Interviewer: The target is UPF0282 protein Pars_1056 from Pyrobaculum arsenaticum: MEILPVGEESLGVRSMCLYVETRDVRILFDAGVSLAPRRFGLPPHPRELERARSVRGEIVRLAQQADIITVSHYHRDHFTPWYPSVYMATDGETYKKVYGGKKVLMKSPADLNWSQRRRHYGLAKALQEAGAKAVYADGGEWRIGGTVIRASPPLWHGPAGSKTGRVIAFAVSDGEERLVFVPDVEGPVEPEPVAFLEEVKPTVVVVGGPPTYLGWELERALQRLTEIIDIGPHTLVLAHHLLRDLAWREKIEAVLQRAEKRGVRVATYAGLLGRKDELLEAMRRDLYAAEPAAAQPAEEGIDEGD

The starting nanobody, numbered sequentially along its chain, is: QVQLVESGGALVQPGGSLRLSCAASGFTFSEYNMRWYRQAPGKEREWVAGISRGGSYTSYEDSVKGRFTISRDDARNTVYLQMNSLKPEDTAVYYCAAYYYDESGTYYDYWGQGTQVTVSS

Backbone model:
């Protein structure tokens, strides 16, 4: 099993895009990238815009190689939009290059809030126009040669009843490795993501970590991360929300200590690539202060729901 | 009272090197991002280089990349500009500036009085 990180906050953008290749299948998880329109009262810095364009280029290149693309949920950093966007680094043709002719495993529209339902509707139409073969994946299973792909039932995006809604996780087994991609569970907070992991018994976990920069539900998330470590994967990838905080390691120190004691490697996407974390959103004030911003294209007058 | 004092400006031959220093007082230096600017006679002041709090991010104007290095020493409240491979075009008054962006995106700046660099044969 080959695992290639593509986009994440440690790589300078909002994303969880991950490329996984087995002997039998190539999967691109959540082909999305975005930038926060406002953080610390500031729009994206030119360095963030440059990074988003670079990551989008890699998403397009790898999507063309992929057999299967996933959509875990309908947040803009988890799929490619059908419209031009400066902050998602798209033009009107990008979605065709990503989804054209591909099998797309996507979350069903059940229990979506109004904005997510609108995004689902738009994406479903765009996939049809691109000639994609879209399937609602919730609770499903697919065997391709010696590779098994399994989707979870809907899981809470953070605490139960949250307006952020629900996501699906994906497990991939090739007979040697069992990787589980668990996006945007914010820790997790609820027990159901851990129950799914316990059932799969993964060797590699890629999880959307807690939003430490908000200070929300941190104690519950730390408990859940401890439970995930105790399942015994050889690698735990802590991704996404926690990497919007320069002090994230400090805030999860107890989890890092338990992982070390248990022989569990903890990494970011940058760490998997042998690179230093580049938390550009968390550094936005420092980017502006060190480097004057030139005039840049901006997004205005568009309701993106985020 | 906030002060930024540049030093190290001199006359130097083309291809030579020079190190500028900027000593800060009257504010918490470690909380501020630092920049170097320059102004040639009859021209507008232009940004040259910047360094973030803690020194983790540095950035340079295109014409000085690979020749100039910005650094900081928070223990001495000092920012430096190491200038190598100097050209006549680098002749200017060099200014040190301190910048801070608050959580609302409002910035605050302090400026030094400048130090003259002349690159001439």
């Amino acid at each position: 099993m080959e695992i290639l990180p593509v986009g994440e906050e440690s790589l300078g953008v909002r994303s969880m895009c991950l490329y996984v290749e087995t002997r039998d299948v190539r999967i691109l998880f959540d082909a999305g990238v975005s930038l926060a329109p406002r953080r610390f009262g500031l729009p994206p810095h030119p360095r963030e815009l440059e990074r988003a364009r670079s990551v989008r280029g890699e998403i397009v290149r790898l999507a063309q190689q992929a057999d299967i693309i996933t959509v875990s949920h309908y947040h803009r950093d988890h799929f490619t939009p059908w419209y031009p966007s400066v902050y998602m680094a798209t033009d009107g043709e990008t979605y065709k290059k990503v989804y054209g002719g591909k099998k797309v495993l996507m979350k069903s529209p059940a229990d979506l809030n109004w904005s997510q339902r609108r995004r689902h509707y738009g994406l479903a139409k765009a996939l049809q126009e691109a000639g994609a073969k879209a399937v609602y994946a919730d609770g499903g299973e697919w065997r391709i040669g010696g590779t098994v792909i399994r989707a979870s039932p809907p899981l809470w995006h953070g605490p139960a009843g949250s307006k952020t809604g629900r996501v699906i996780a994906f497990a991939v087994s090739d007979g040697e490795e069992r990787l589980v991609f668990v996006p945007d569970v914010e820790g997790p907070v609820e027990p159901e993501p851990v129950a799914f992991l316990e059932e799969v018994k993964p060797t590699v976990v890629v999880v959307g970590g807690p939003p430490t920069y908000l200070g929300w539900e941190l104690e519950r998330a730390l408990q859940r991360l401890t439970e995930i470590i105790d399942i015994g994967p050889h690698t735990l990838v802590l991704a996404h929300h926690l990497l919007r905080d320069l002090a994230w390691r400090e805030k999860i120190e107890a989890v890092l200590q338990r992982a070390e004691k248990r022989g569990v490697r903890v990494a970011t996407y940058a760490g998997l690539l042998g690179r230093k974390d580049e938390l550009l959103e968390a550094m936005r004030r420092d980017l502006y202060a060190a480097e004057p911003a030139a005039a840049q294209p901006a997004e205005e007058g568009i309701d993106e729901g985020d | 009272q906030v002060q930024l004092v540049e030093s190290g400006g001199a006359l130097v031959q083309p291809g030579g090197s020079l190190r500028l220093s900027c000593a800060a007082s009257g504010f918490t230096f470690s909380e501020y991002n630092m920049r170097w600017y320059r102004q040639a006679p009859g021209k507008e002041r232009e940004w040259v280089a910047g360094i973030s709090r803690g020194g983790s991010y540095t950035s340079y104007e295109d014409s000085v990349k690979g020749r100039f290095t910005i650094s900081r020493d928070d223990a001495r409240n000092t920012v430096y500009l190491q200038m190598n491979s100097l050209k006549p075009e680098d002749t200017a008054v060099y200014y040190c500036a301190a910048y801070y962006y608050d959580e609302s995106g409002t910035y605050y700046d302090y400026w030094g009085q400048g130090t003259q660099v002349t690159v001439s044969s």

Designer: All structures and binding effects here are predictions, so experiments might show something different.

Interviewer: Should swapping the binder's framework Lys65 to Arg be avoided?

Designer: Not necessarily; it's predicted to be neutral. Lys65 has no lasting contact, while Arg sits near the target's Arg47, another positive charge. The binder's Ser59 gains a hydrogen bond to Arg47, perhaps offsetting the repulsion. The parent sequence, our best so far, stays unchanged.

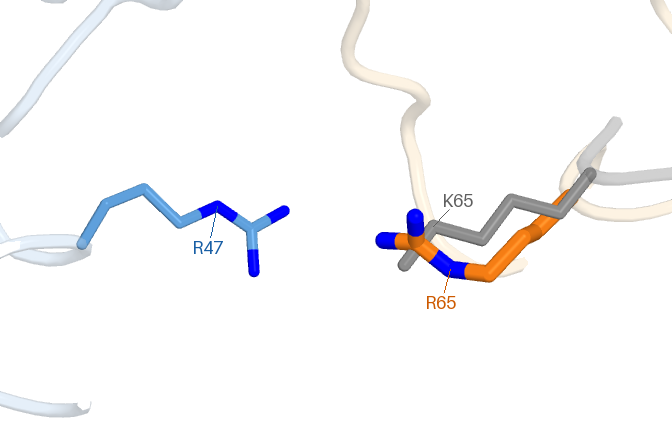
Lys65 to Arg beside target Arg47, with the old side chain gray, the new one orange and target residues blue. The close-ups each come from a single predicted structure, whose polar contacts are dashed; some don't hold up in repeat predictions, and the text doesn't count them.

Interviewer: I need a binder at least as good as the parent sequence. Does Lys65 to Arg with Tyr99 to Trp clear that bar?

Designer: Yes, it's predicted to surpass it slightly. Either ring at 99, in CDR3, rests against target Ala289. Since Arg65 alone is neutral, the larger ring may supply the gain. Both swaps carry forward.

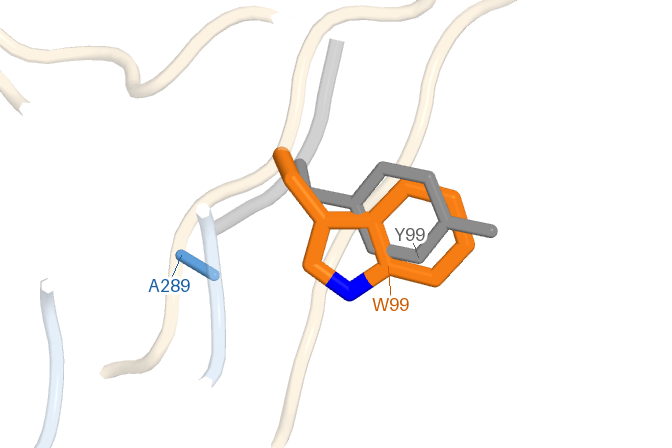
Tyr99 to Trp, with target Ala289.

Interviewer: Do Asn33 to Leu and Tyr101 to Arg make the binder stickier?

Designer: No, far less sticky in the model, so both are dropped. In the parent sequence, CDR1's Asn33 touches target Asp286 and Ala289, while CDR3's Tyr101 nestles against target Leu42, Arg285, Tyr288 and Ala289. The mutant cannot be placed reliably. Losing that aromatic packing could be costly, but either swap may be responsible.

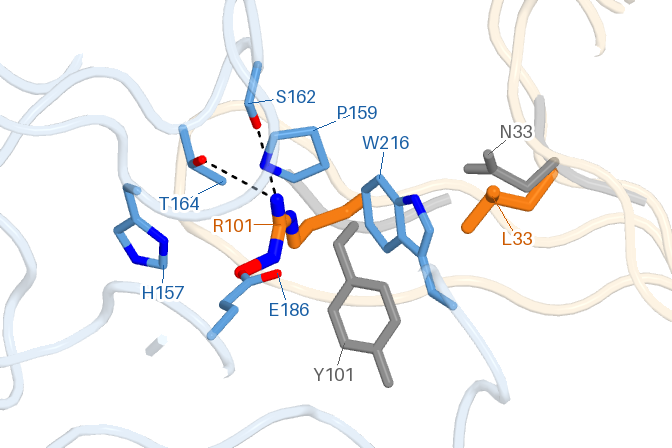
Tyr101 to Arg and Asn33 to Leu, with the old binder overlaid on the new pose near target His157, Glu186 and Trp216.

Interviewer: Would you expect Asp102 to Gln to loosen the binder's hold?

Designer: Yes, the predicted hold loosens greatly, so Asp stays. This CDR3 residue only grazes target Phe40 and Arg285, yet the mutant has no convincing bound position. Such light contacts don't explain the loss; the negative charge may complement Arg285 or support the loop's shape.

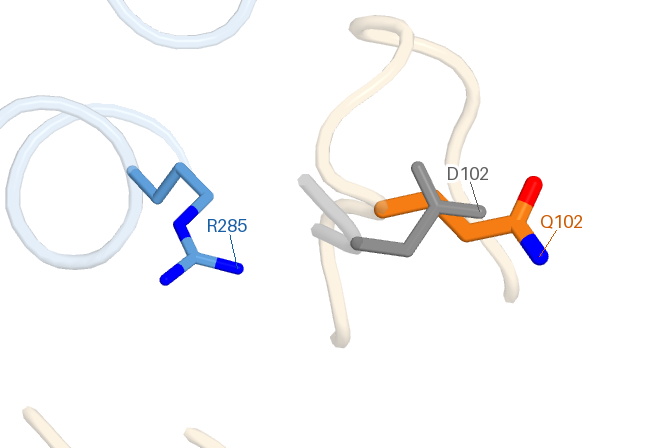
Asp102 to Gln, with target Arg285.

Interviewer: Does Asn33 to Ala with Trp99 to Tyr improve binding?

Designer: Yes, it's a large predicted improvement, and this becomes the parent sequence. Where Asn33 meets target Asp286 and Ala289, Ala meets Ala289 and Ala290. Position 99 keeps its contact with Ala289. A small nonpolar group plausibly suits those two helical alanines, though neither swap is tested alone.

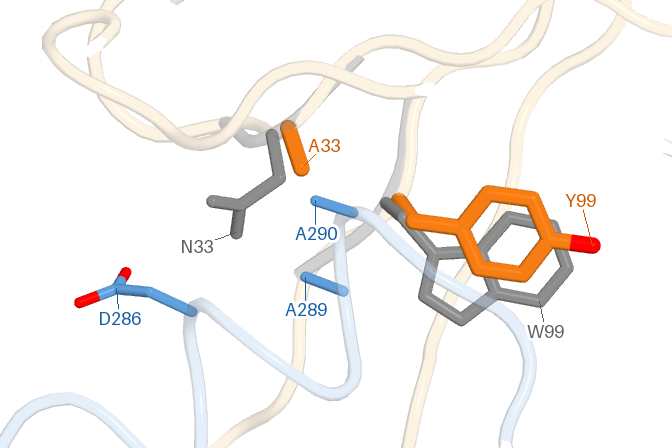
Asn33 to Ala and Trp99 to Tyr, with target Asp286, Ala289 and Ala290.

Interviewer: Do Arg65 to Lys, Tyr100 to Trp and Tyr108 to Phe weaken or strengthen the association?

Designer: They weaken the modelled association and aren't kept. In CDR3, Tyr100 brushes target Arg285, whereas Trp brushes Ala289. Positions 65 and 108 have no persistent contact either way. The binder's Arg53 also stops packing against target Asp286, which may contribute, but no single swap can be blamed.

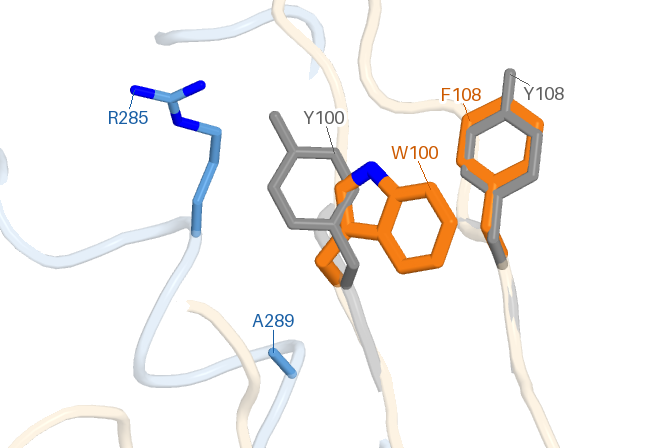
Tyr100 to Trp and Tyr108 to Phe, with target Arg285 and Ala289.

Interviewer: Should Gly55 to Asp with Ser56 to Thr be avoided?

Designer: Not necessarily; computed binding is about the same, and the parent sequence stands. These CDR2 positions look peripheral: before and after, 55 has no regular partner and 56 only skims target Met283.

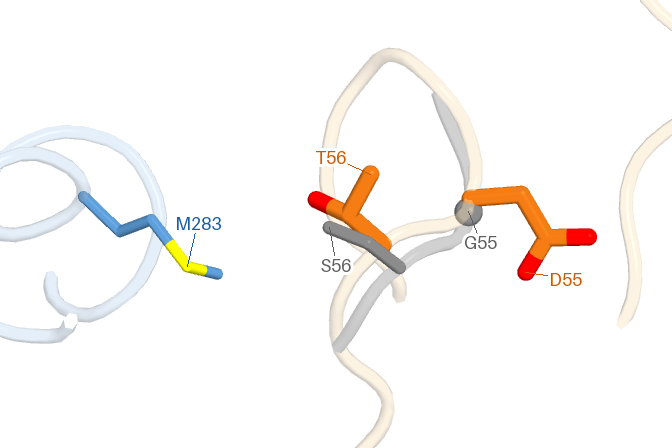
Gly55 to Asp and Ser56 to Thr, with target Met283.

Interviewer: Does a mutant with Ala33 to Gly, Gly54 to Ser and Ser56 to Thr at least match the parent sequence?

Designer: No, its predicted binding falls short, and it's set aside. The binder sits differently: position 33 loses target Ala289 and Ala290, and 56 leaves target Met283. Position 54 engages nothing steadily either way, though replacing its glycine might restrict CDR2's backbone.

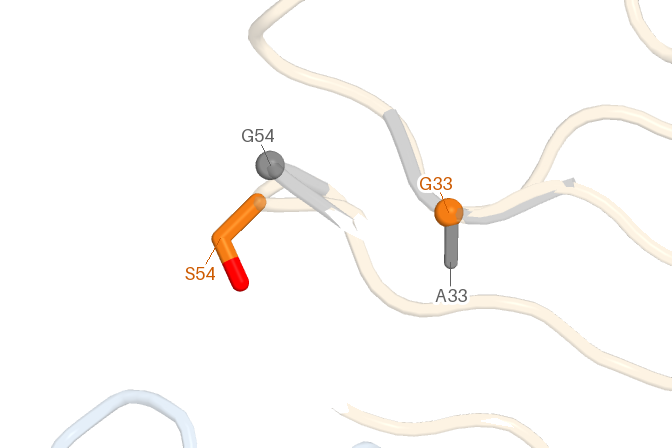
Ala33 to Gly and Gly54 to Ser, with the old binder overlaid on the new pose and no target residue near enough to draw.

Interviewer: Do Ala33 to Gly, Arg65 to Lys and Thr106 to Lys make it stickier?

Designer: Yes, stickier by prediction, and this becomes the parent sequence. Gly33 trades alanine's packing against target Ala289 and Ala290 for a light touch on Ala289. Lys65 comes near the target's like-charged Arg47, and CDR3 position 106 has no stable contact before or after. These contacts don't explain the gain, but glycine at 33 is evidently acceptable in this combination.

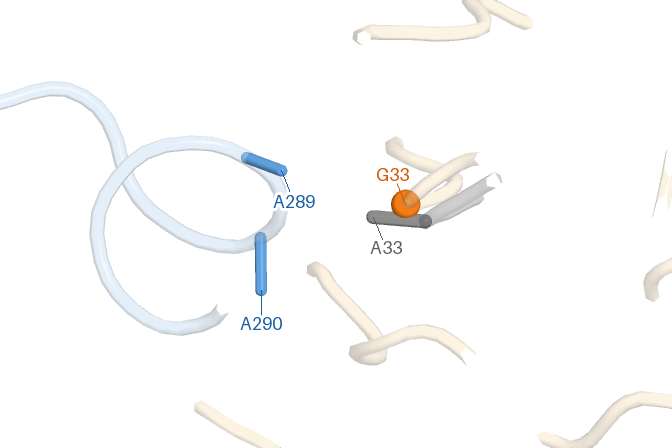
Ala33 to Gly, with target Ala289 and Ala290.

Interviewer: Would you expect Ser56 to Thr, Glu61 to Lys and Lys65 to Arg to loosen the hold?

Designer: Yes, the computed hold loosens slightly, so none is kept. Position 56 still grazes target Met283, framework position 61 remains without a partner, and Arg65 no longer stays near target Arg47. Nothing there clearly accounts for the dip.

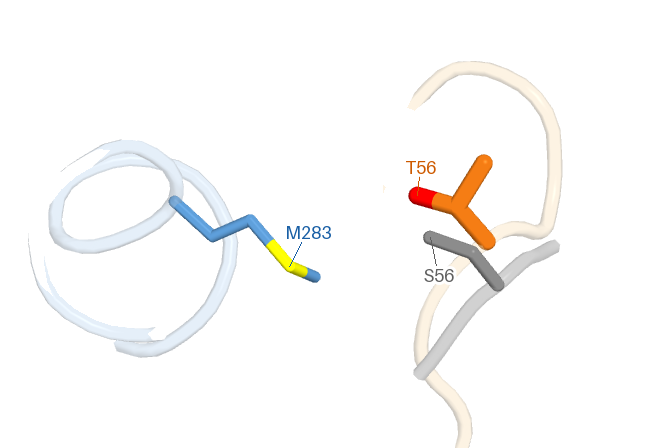
Ser56 to Thr, with target Met283.

Interviewer: Is Glu61 to Ala with Lys65 to Arg an improvement?

Designer: No; predicted binding is neither better nor worse, so the parent sequence remains. Neither Glu61 nor Ala holds on to the target, and losing position 65's proximity to target Arg47 brings no evident benefit.

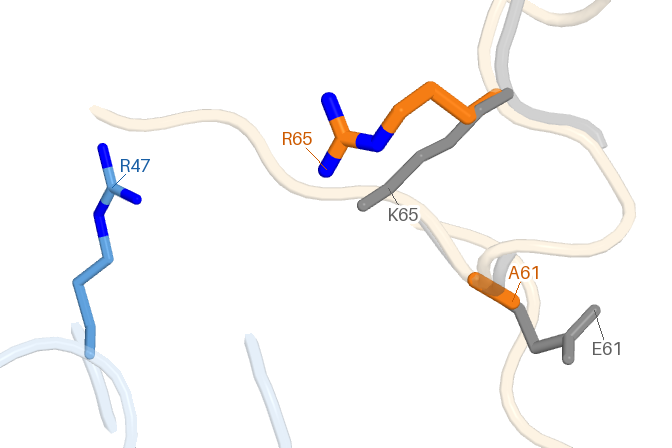
Glu61 to Ala and Lys65 to Arg, with target Arg47.

Interviewer: Do Ser56 to Thr, Glu61 to Ala and Asp62 to Arg weaken or strengthen the association?

Designer: Neither, according to the model, and they aren't carried forward. Thr56 skims target Met283 just as serine does. Framework positions 61 and 62 make no lasting contact in either version, which may be why losing two negative charges is tolerated.

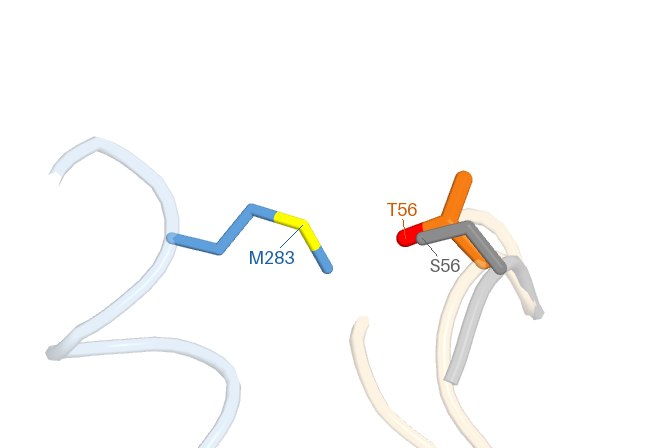
Ser56 to Thr, with target Met283.

Interviewer: Should Gly33 to Thr with Lys106 to Thr be avoided?

Designer: Yes, predicted binding drops sharply, so the parent sequence stays. Thr33 presses against target Ala289 and Ala290, where glycine only brushes Ala289, and 106 remains unengaged. The binder's Tyr57 even gains contact with target Met283, and its Glu103 a salt bridge to target Arg285. Added contacts need not help: branched threonine may fit poorly against the helix, though losing Lys106 could also matter.

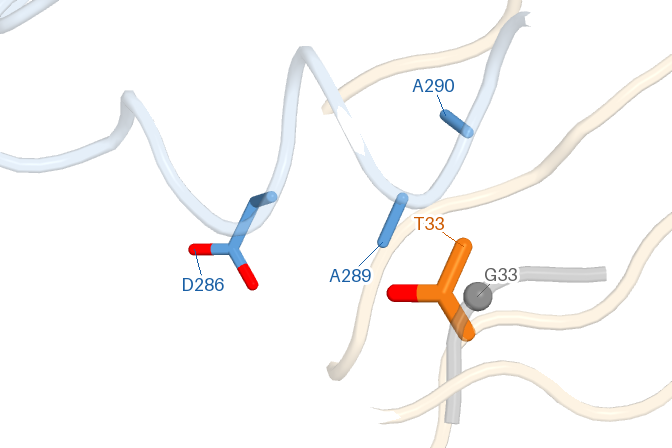
Gly33 to Thr, with target Asp286, Ala289 and Ala290.

Interviewer: Is Gly33 to Met alone at least as good as the parent sequence?

Designer: No, it's predicted to fall far short, and glycine stays. The binder shifts, with Met33 lying against target Glu250 instead of near Ala289. That suggests the original arrangement lacks room for a long side chain.

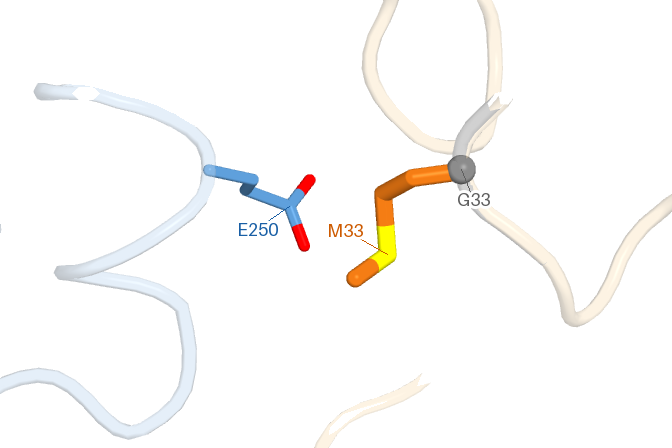
Gly33 to Met, with the old binder overlaid on the new pose near target Glu250.

Interviewer: Which design is best overall?

Designer: The one whose net swaps are Asn33 to Gly and Thr106 to Lys, predicted to bind far better than the start: QVQLVESGGALVQPGGSLRLSCAASGFTFSEYGMRWYRQAPGKEREWVAGISRGGSYTSYEDSVKGRFTISRDDARNTVYLQMNSLKPEDTAVYYCAAYYYDESGKYYDYWGQGTQVTVSS

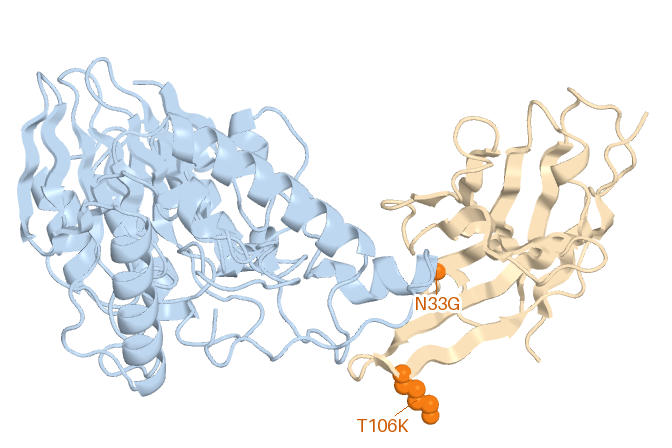
The final complex, with the target pale blue, the binder pale orange and side chains that differ from the start as orange spheres.

Interviewer: What does this target want from a binder?

Designer: The predictions favor aromatic packing and hydrogen bonds around the target's Arg285 to Pro292, where a helix runs into a loop. The binder's Arg35 hydrogen-bonds to the target backbone at Tyr288 and Ala289, and its Trp47 does so at Ala290. Binder Arg53 forms a salt bridge with target Asp286, while binder Tyr57 and Ser59 hydrogen-bond to target Glu291. Binder Gly105 pairs backbones with target Phe40. None of these is varied, so their importance is inferred from contacts.

Among the binder positions that are varied, the predictions favor tiny Gly or Ala at 33, aromatic rings at 99 and 101, and Asp at 102. Lys106 belongs to the best combination, though its own contribution is unclear, and swaps at 55, 56, 61, 62 and 65 show little benefit of their own. The predictions argue against bulk at 33 and Gln at 102, and suggest caution about replacing Tyr101.